Designing a nanobody against a GIY-YIG domain protein

The target is a GIY-YIG domain-containing protein from Pseudomonadota. Its site combines a helical surface with neighboring strands and loops, offering aromatic side chains, charged groups and exposed backbone.

Target sequence: MGIERIYFVYLLASRPFGTLYVGVTNDLIARSYDHRTGAIPGFTKKYGVHRLVWFEQHSSIETAMLREKRIKRWRREWKFNLIENTNRHWEDYYPRLLEAGWFAVRDSVGR

Starting nanobody sequence: EVQLVESGGGVVQPGGSLRLSCVASRITISNYLMAWYRQTPGNQRDWLATILSGGSTNYADSVKGRFTVSRDNAKNTVYLQMNSLRPEDTALYYCRDILQDYWGQGTLVTVSS

The predicted pose of the binder on its target:
Amino acid sequence: MGIERIYFVYLLASRPFGTLYVGVTNDLIARSYDHRTGAIPGFTKKYGVHRLVWFEQHSSIETAMLREKRIKRWRREWKFNLIENTNRHWEDYYPRLLEAGWFAVRDSVGR
Amino acid sequence: EVQLVESGGGVVQPGGSLRLSCVASRITISNYLMAWYRQTPGNQRDWLATILSGGSTNYADSVKGRFTVSRDNAKNTVYLQMNSLRPEDTALYYCRDILQDYWGQGTLVTVSS
């Protein structure tokens, strides 16, 4: 029995058309929380890059890492287009992830 | 433009079953987070179940064990199998693309003798 592994390539932004960060994680909600609270030292903490504006699911770490490397090298305008194709208004996805039941499940752990 | 169309609602007796469908049409949609909600008159929409494109699911306690969400990615369709239906399950049922915040029109389920 194996747990299905799900990986995410994601983009954070400081604001619409602001500073961008590309990352990979196997736990998008936990990683987003860490960026938002400043628990992760480095670029995103230094420049306040916390809004989760785009992500994409991958079934293998290898494809996720390759995708991340490619996106990191893209021009800013291409990253803007990637974001706006699915998120025209640069909405922060983190609250919506919580609304989708992740927060409710985690908050019920008190038993 | 994203269009989500729910179907499969109807009238069923308590203890019965229904299968709802939600078809997303002819546009790029986020297929990471699709969810089902329901709404009774005078109340807000209640979250019921969420499914990722990879098949991982989560359920509200009120429906866990009775409802099953599934998806057919080739058909761009999400399903809600509802078993052991109760009168309190009577509601308008919606599917939602969480990331695009897009809702269907809803399909009515009535559970009554």
């Amino acid at each position: 029995m194996g747990i299905e592994r799900i990986y995410f390539v994601y983009l954070l932004a400081s604001r619409p058309f602001g500073t961008l960060y590309v990352g990979v994680t196997n736990d998008l909600i936990a990683r987003s929380y860490d960026h938002r609270t400043g628990a992760i030292p480095g670029f995103t903490k230094k420049y306040g890059v916390h809004r989760l504006v785009w992500f994409e699911q991958h079934s293998s770490i290898e494809t996720a890492m390759l995708r991340e490397k490619r996106i990191k090298r893209w021009r800013r305008e291409w990253k803007f287009n990637l974001i706006e194709n699915t998120n025209r208004h640069w909405e922060d996805y983190y609250p919506r992830l919580l609304e989708a039941g992740w927060f409710a499940v985690r908050d019920s752990v008190g038993r | 433009e994203v269009q989500l169309v729910e179907s499969g609602g109807g009238v069923v007796q308590p203890g019965g079953s229904l299968r709802l469908s939600c078809v997303a049409s002819r546009i790029t949609i986020s297929n990471y987070l699709m969810a089902w909600y329901r709404q009774t008159p005078g109340n807000q929409r209640d979250w019921l179940a969420t499914i990722l494109s990879g098949g991982s699911t989560n359920y509200a306690d009120s429906v866990k064990g009775r409802f099953t969400v599934s998806r057919d990615n080739a058909k761009n369709t999400v399903y809600l199998q509802m078993n052991s239906l109760r009168p309190e399950d009577t509601a308008l049922y919606y599917c939602r693309d969480i990331l695009q915040d897009y809702w269907g029109q809803g399909t009515l389920v009535t559970v009554s003798s």

Residues are numbered sequentially along each chain, without an antibody numbering scheme. All structures and binding outcomes here are computed, and none is measured. Each mutant is made from the best design so far and compared with it.

How would R96→G and D101→E in CDR3 change predicted engagement, given that binder R96 forms a salt bridge with target E99 and binder D101 grazes target R96? They are predicted to weaken it, and both are dropped. The mutant has no reliable pose. Glycine cannot form the salt bridge, a plausible cost, though either mutation could be responsible.

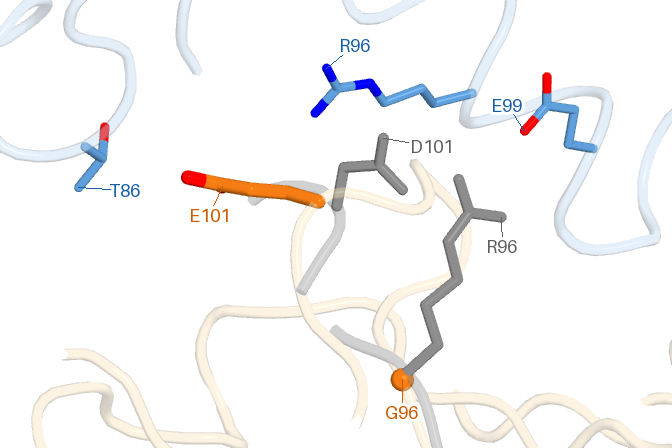
R96→G and D101→E laid onto the earlier design's pose near target T86, R96 and E99, with old side chains gray, new ones orange and target residues blue. Dashes in these pictures mark polar contacts in a single prediction; the discussion ignores those that don't recur across predictions.

Is a mutant with Y32→Q, G54→S, R96→Q and L99→I predicted to bind less well? Binder Y32 has no steady contact, G54 brushes target E4 and Q57, and binder R96 pairs with target E99. Binder L99 rests on target F55 and Y93, and its backbone hydrogen-bonds to target R96. The prediction is yes, less well, so none is kept. The mutant's placement is uncertain. Losing the charge or branching the side chain closer to the backbone at 99 could each hurt.

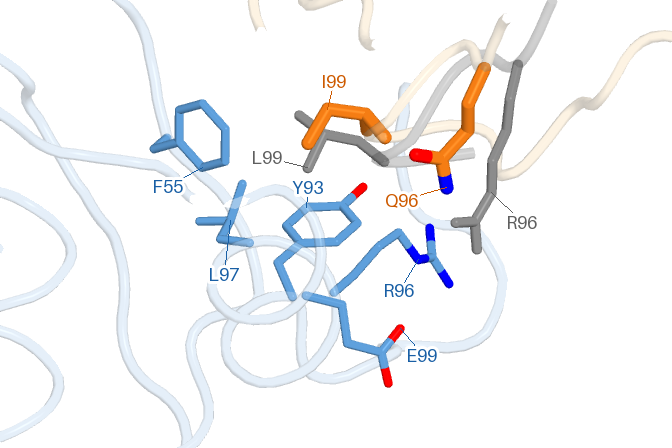
L99→I and R96→Q beside target F55, Y93, R96, L97 and E99.

Should I expect I98→V, in a CDR3 residue lying against target R96 and A100, to leave binding intact or change it? Expect a change for the better, making this the best design so far. Valine keeps both contacts and adds a backbone hydrogen bond to target R96. Being one carbon smaller, it probably lets the loop sit closer to the helix.

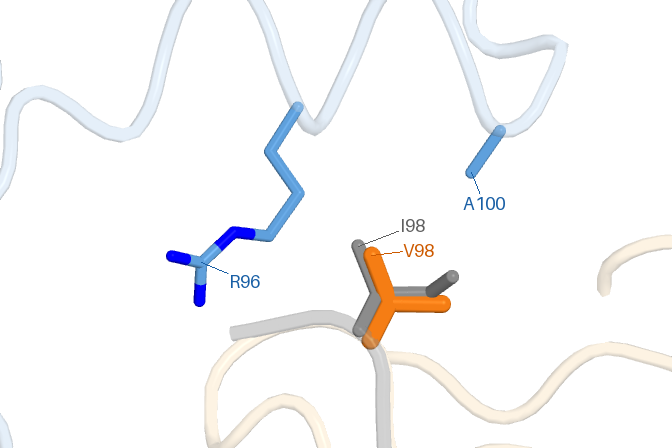
I98→V beside target R96 and A100.

What would L33→F and R96→S do to modelled engagement? Binder L33 in CDR1 leans on target W102, while binder R96 bridges to target E99 but also lies near the like charge of target R96. Predicted engagement is far weaker, and the pair is discarded. No dependable pose emerges. Serine removes any repulsion along with the salt bridge, and phenylalanine may crowd the interface.

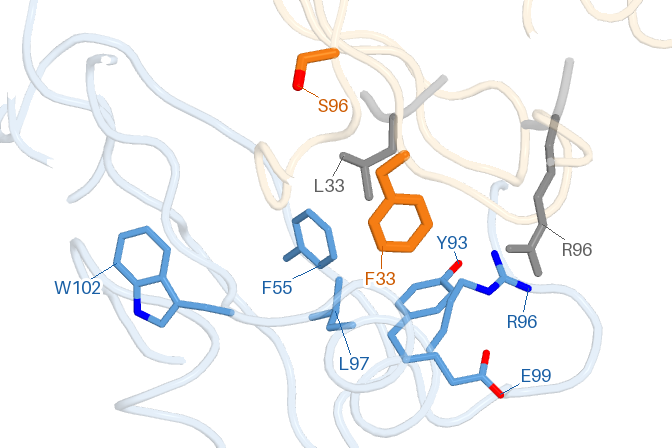
L33→F and R96→S near target F55, Y93, R96, E99 and W102.

With L52→F, at a CDR2 residue touching target W102, is the nanobody expected to bind less well? No, it is predicted to bind about as well, and leucine stays. Phenylalanine meets the same tryptophan, suggesting that either hydrophobic side chain serves here.

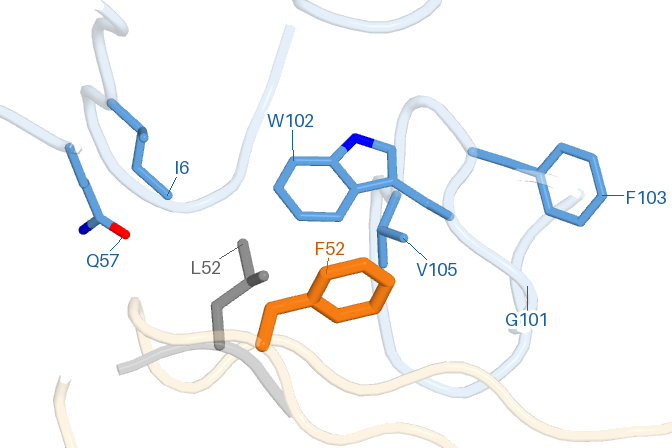
L52→F near target Q57, W102, F103 and V105.

Would S53→Y and G54→K in CDR2 alter predicted binding, when S53 only skims target Q57 and G54 has no lasting contact? Modelled binding stays about the same, so neither is adopted. Y53 finds no steady partner, K54 lies against target Q57, and framework Y37 gains a hydrogen bond to the backbone of target E99. The added contacts bring no clear benefit.

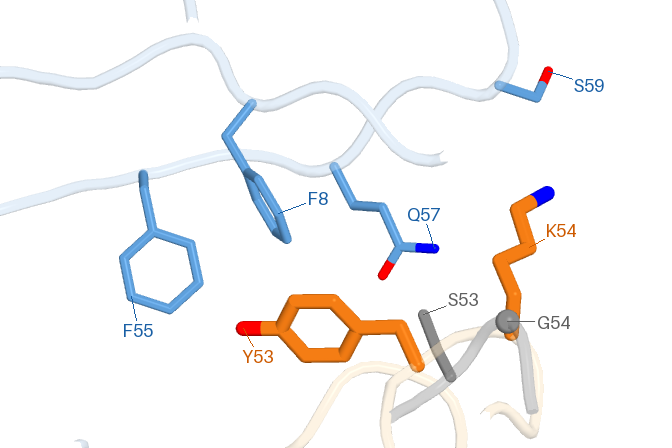
S53→Y and G54→K near target F8, F55, Q57 and S59.

How would D101→H, at a binder residue just reaching target R96, affect computed engagement? It weakens predicted engagement, and aspartate remains. The mutant cannot be placed with confidence. A bulkier ring may fit poorly beside the arginine, but so faint an original contact explains little.

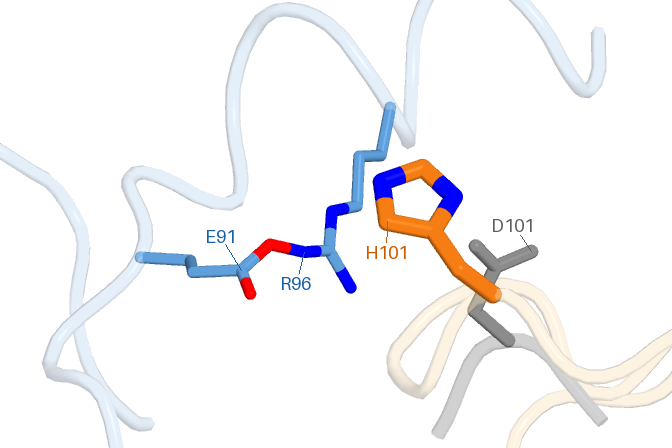
D101→H near target E91 and R96.

Is the nanobody predicted to bind less well with Y32→N and T50→S, where Y32 has no stable contact and T50 hydrogen-bonds to the backbone of target A100? No, it is predicted to bind better, and both carry forward. S50 keeps that bond and also touches target F103, while binder Y37 bonds to the backbone of target E99. Shedding a methyl while keeping the hydroxyl may allow a closer fit, although N32, still without a partner, could contribute indirectly.

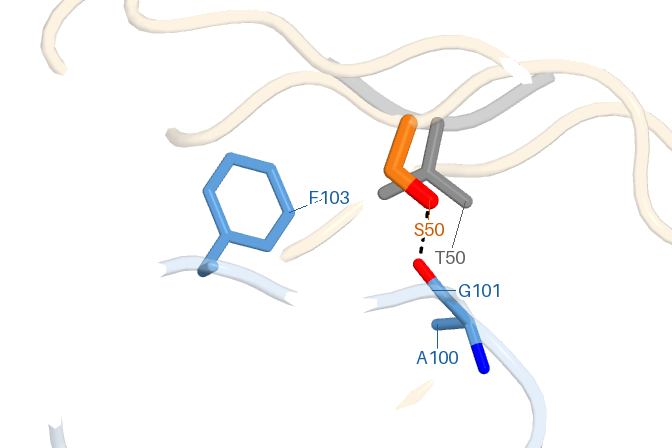
T50→S beside target A100, G101 and F103.

Should I expect S56→V to change binding, given that this CDR2 serine hydrogen-bonds to target E4 and Q57? Expect it to stay roughly intact, so serine is retained. Valine gives up those bonds and settles against target I6, perhaps trading polar contact for hydrophobic contact of similar worth.

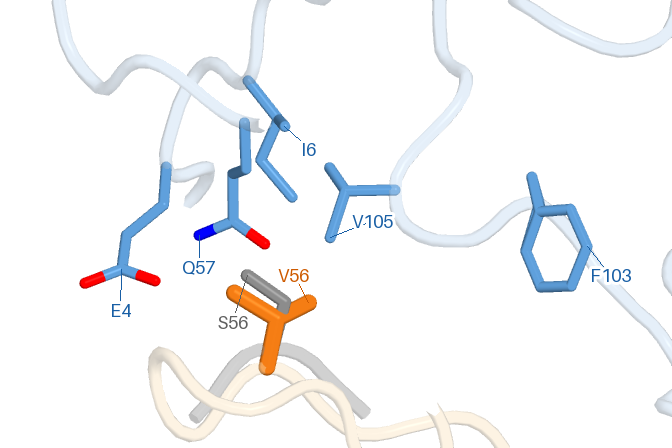
S56→V near target E4, I6 and Q57.

How would L33→V, G54→L, S56→T and N58→G change modelled engagement? By now binder L33 touches target F103, G54 grazes target Q57, and S56 bonds to target E4 and Q57. Binder N58 bonds to the backbone of target W102 and rests on F103. Together the mutations strengthen predicted engagement, and all four join the best design so far.

The pose shifts. V33 meets target F55, L54 lies on target Q57 and H58 with a backbone hydrogen bond to Q57, and T56 also bonds to Q57. G58 only brushes target A104 and V105. Binder W47 reaches target A104, L52 reaches target V105, and the backbone of T57 bonds to target S108. Smaller residues at 33 and 58 may permit this broader fit, but no single mutation can be credited.

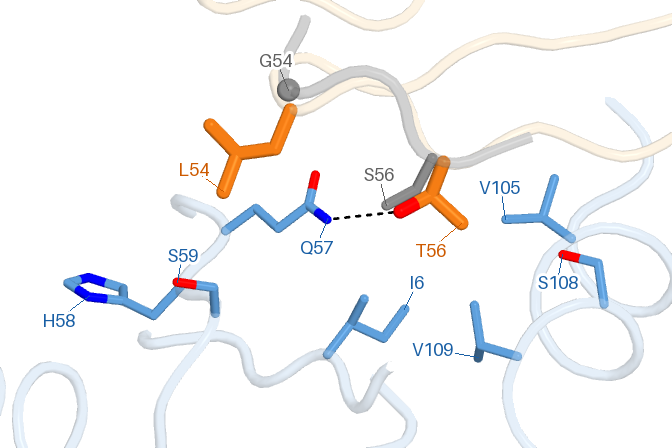
G54→L and S56→T near target I6, Q57, H58, V105 and S108.

Does D101→A, at a binder residue now lying against target R96, reduce predicted binding? No, computed binding is about the same, and the mutation is not kept. Alanine preserves the contact, binder L99 gains target L97, and the two R96 side chains are no longer close. The acid seems dispensable here, hinting that histidine's earlier problem was bulk.

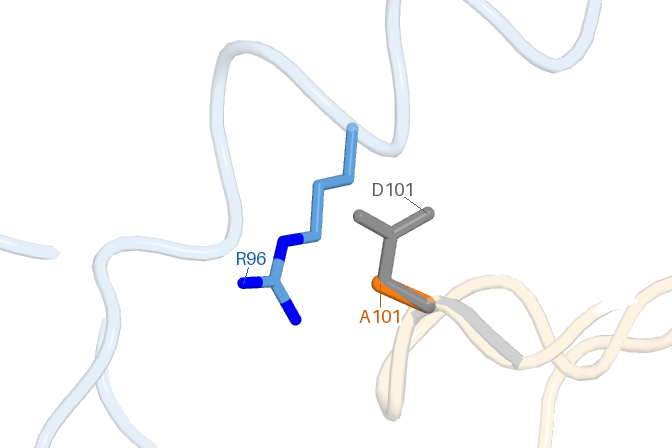
D101→A beside target R96.

Would T56→G, G58→I, R96→Y and V98→W leave modelled binding intact? Binder T56 bonds to target Q57, G58 skims target A104 and V105, binder R96 pairs with target E99, and V98 sits on target R96 and A100. The prediction is a large change for the worse, and all are set aside. No convincing pose is found. Two polar interactions become impossible while two small residues grow, so several causes are plausible.

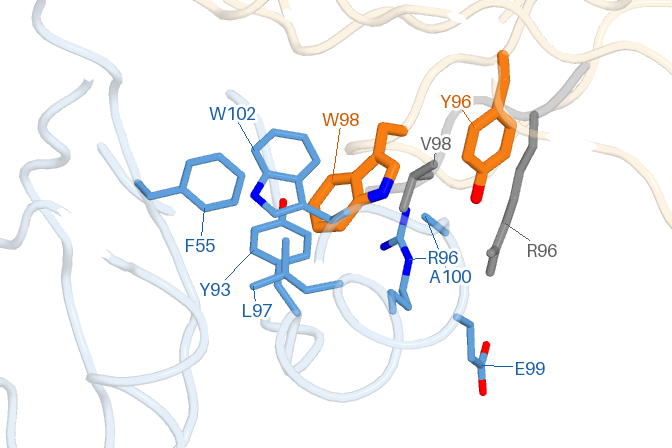
R96→Y and V98→W near target Y93, R96, E99, A100 and W102.

What does V98→H alone do to predicted engagement, replacing the valine against target R96 and A100? Modelled engagement falls sharply, so valine stays. Histidine touches target R96 and E99 and bonds to the backbone of R96, and binder V33 gains target W102. However, binder Y37, W47 and S50 all lose their hydrogen bonds to the backbone of target E99 or A100. The larger, polar ring probably props the nanobody away from the helix.

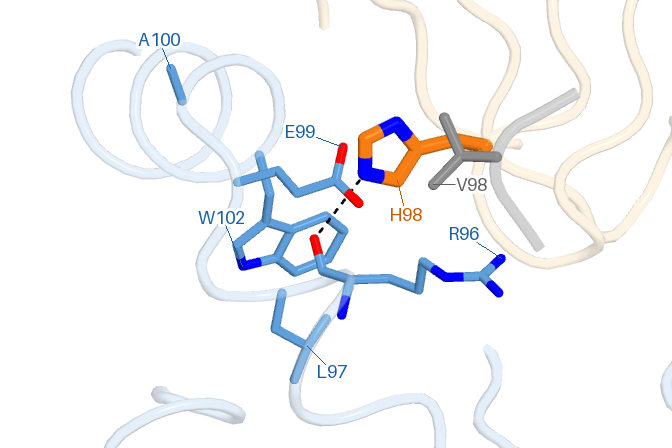
V98→H near target R96, E99, A100 and W102.

Is a mutant with L54→N and Y59→W expected to bind less well, given that L54 covers target Q57 and H58 and bonds to Q57, while Y59 grazes target A104? Yes, far less well in the prediction, and neither is retained. N54 only brushes target I6 and Q57, and W59 remains marginal. Binder L52 loses target F8 and Q57, and Y37 loses its bond to target E99. Leucine's lost packing is the likelier cause, though it is not tested alone.

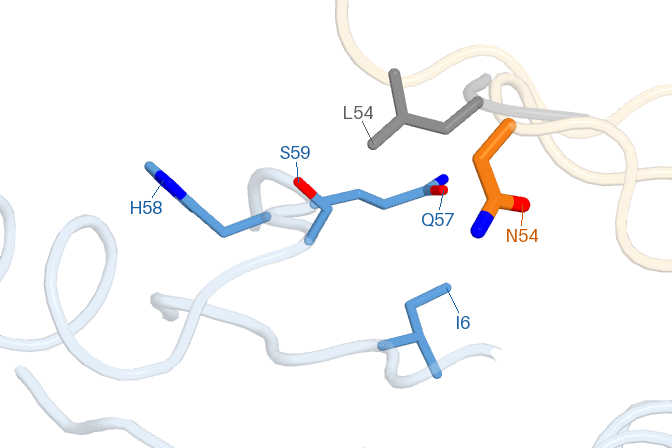
L54→N near target I6, Q57, H58 and S59.

Should I expect Q100→A and D101→A to change binding, when binder Q100 hydrogen-bonds to the backbone of target T86 and D101 touches target R96? Expect little change, with the best design so far staying in place. Both alanines barely reach target R96, and the two arginines are no longer close. Neither original side chain appears essential.

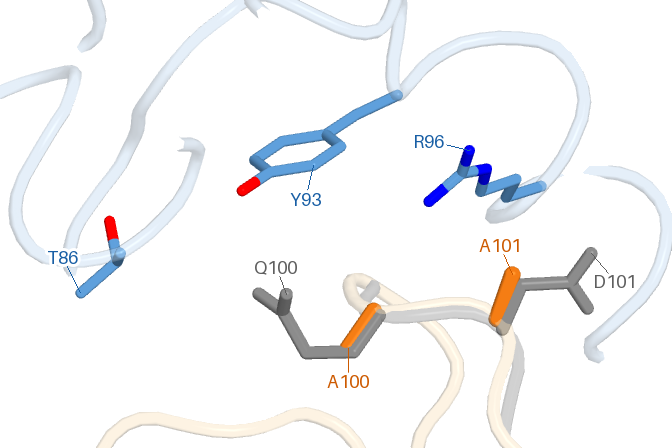
Q100→A and D101→A near target T86, Y93 and R96.

How would L54→H, T57→F, R96→H and Q100→S change computed engagement? Binder L54 holds target Q57 and H58, T57 bonds through its backbone to target S108, binder R96 pairs with target E99, and Q100 bonds to target T86. Predicted engagement is much weaker, and the mutant is dropped. H54 keeps only packing on target Q57, H96 has no steady partner, and S100 grazes target R96. F57 keeps its backbone bond and binder L99 gains target L97, but T56 loses its bond to target Q57. The losses at 54 and 96 are the likeliest causes.

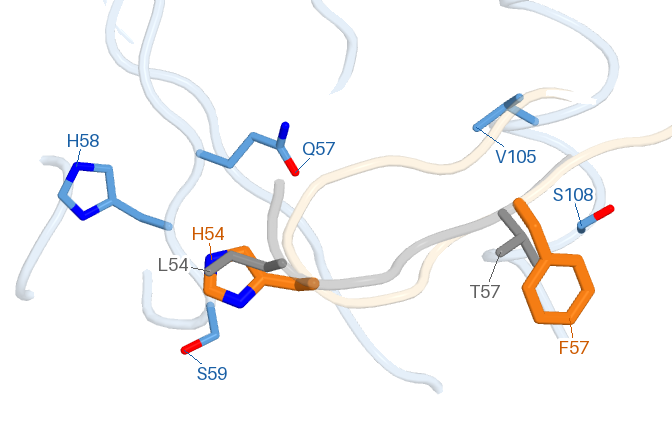
L54→H and T57→F near target Q57, H58, V105 and S108.

The overall best design carries Y32→N, L33→V, T50→S, G54→L, S56→T, N58→G and I98→V. It is predicted to bind far better than the start, with moderate confidence in its interface.

Final nanobody sequence: EVQLVESGGGVVQPGGSLRLSCVASRITISNNVMAWYRQTPGNQRDWLASILSLGTTGYADSVKGRFTVSRDNAKNTVYLQMNSLRPEDTALYYCRDVLQDYWGQGTLVTVSS

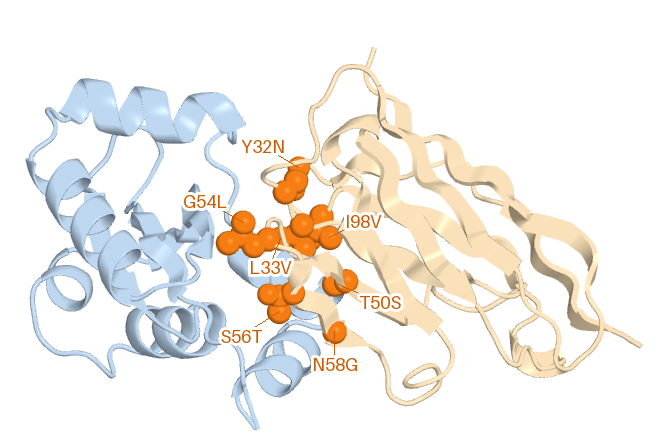
The final complex, with the target pale blue, the binder pale orange and side chains that differ from the start as orange spheres.

What does this target want from a binder? The predictions favor a close fit to its helical surface, with small, nonpolar valine at binder 98, L99 on target F55 and Y93, and binder Y37, W47 and S50 hydrogen-bonding to the backbone of target E99 and A100. They favor arginine at binder 96, opposite target E99: every mutant lacking it fares worse, although each carries other mutations too.

In CDR2, the predictions favor hydrophobic L52 against target F8, W102 and V105, and L54 against target Q57 and H58. These go with T56 bonding to target Q57, the backbone at 57 bonding to target S108, and small residues at binder 33 and 58. Binder 100 and 101 tolerate alanine. The predictions argue against histidine at 98 or 101 and, less directly, against bulky residues at 33 or 58 and asparagine or histidine at 54.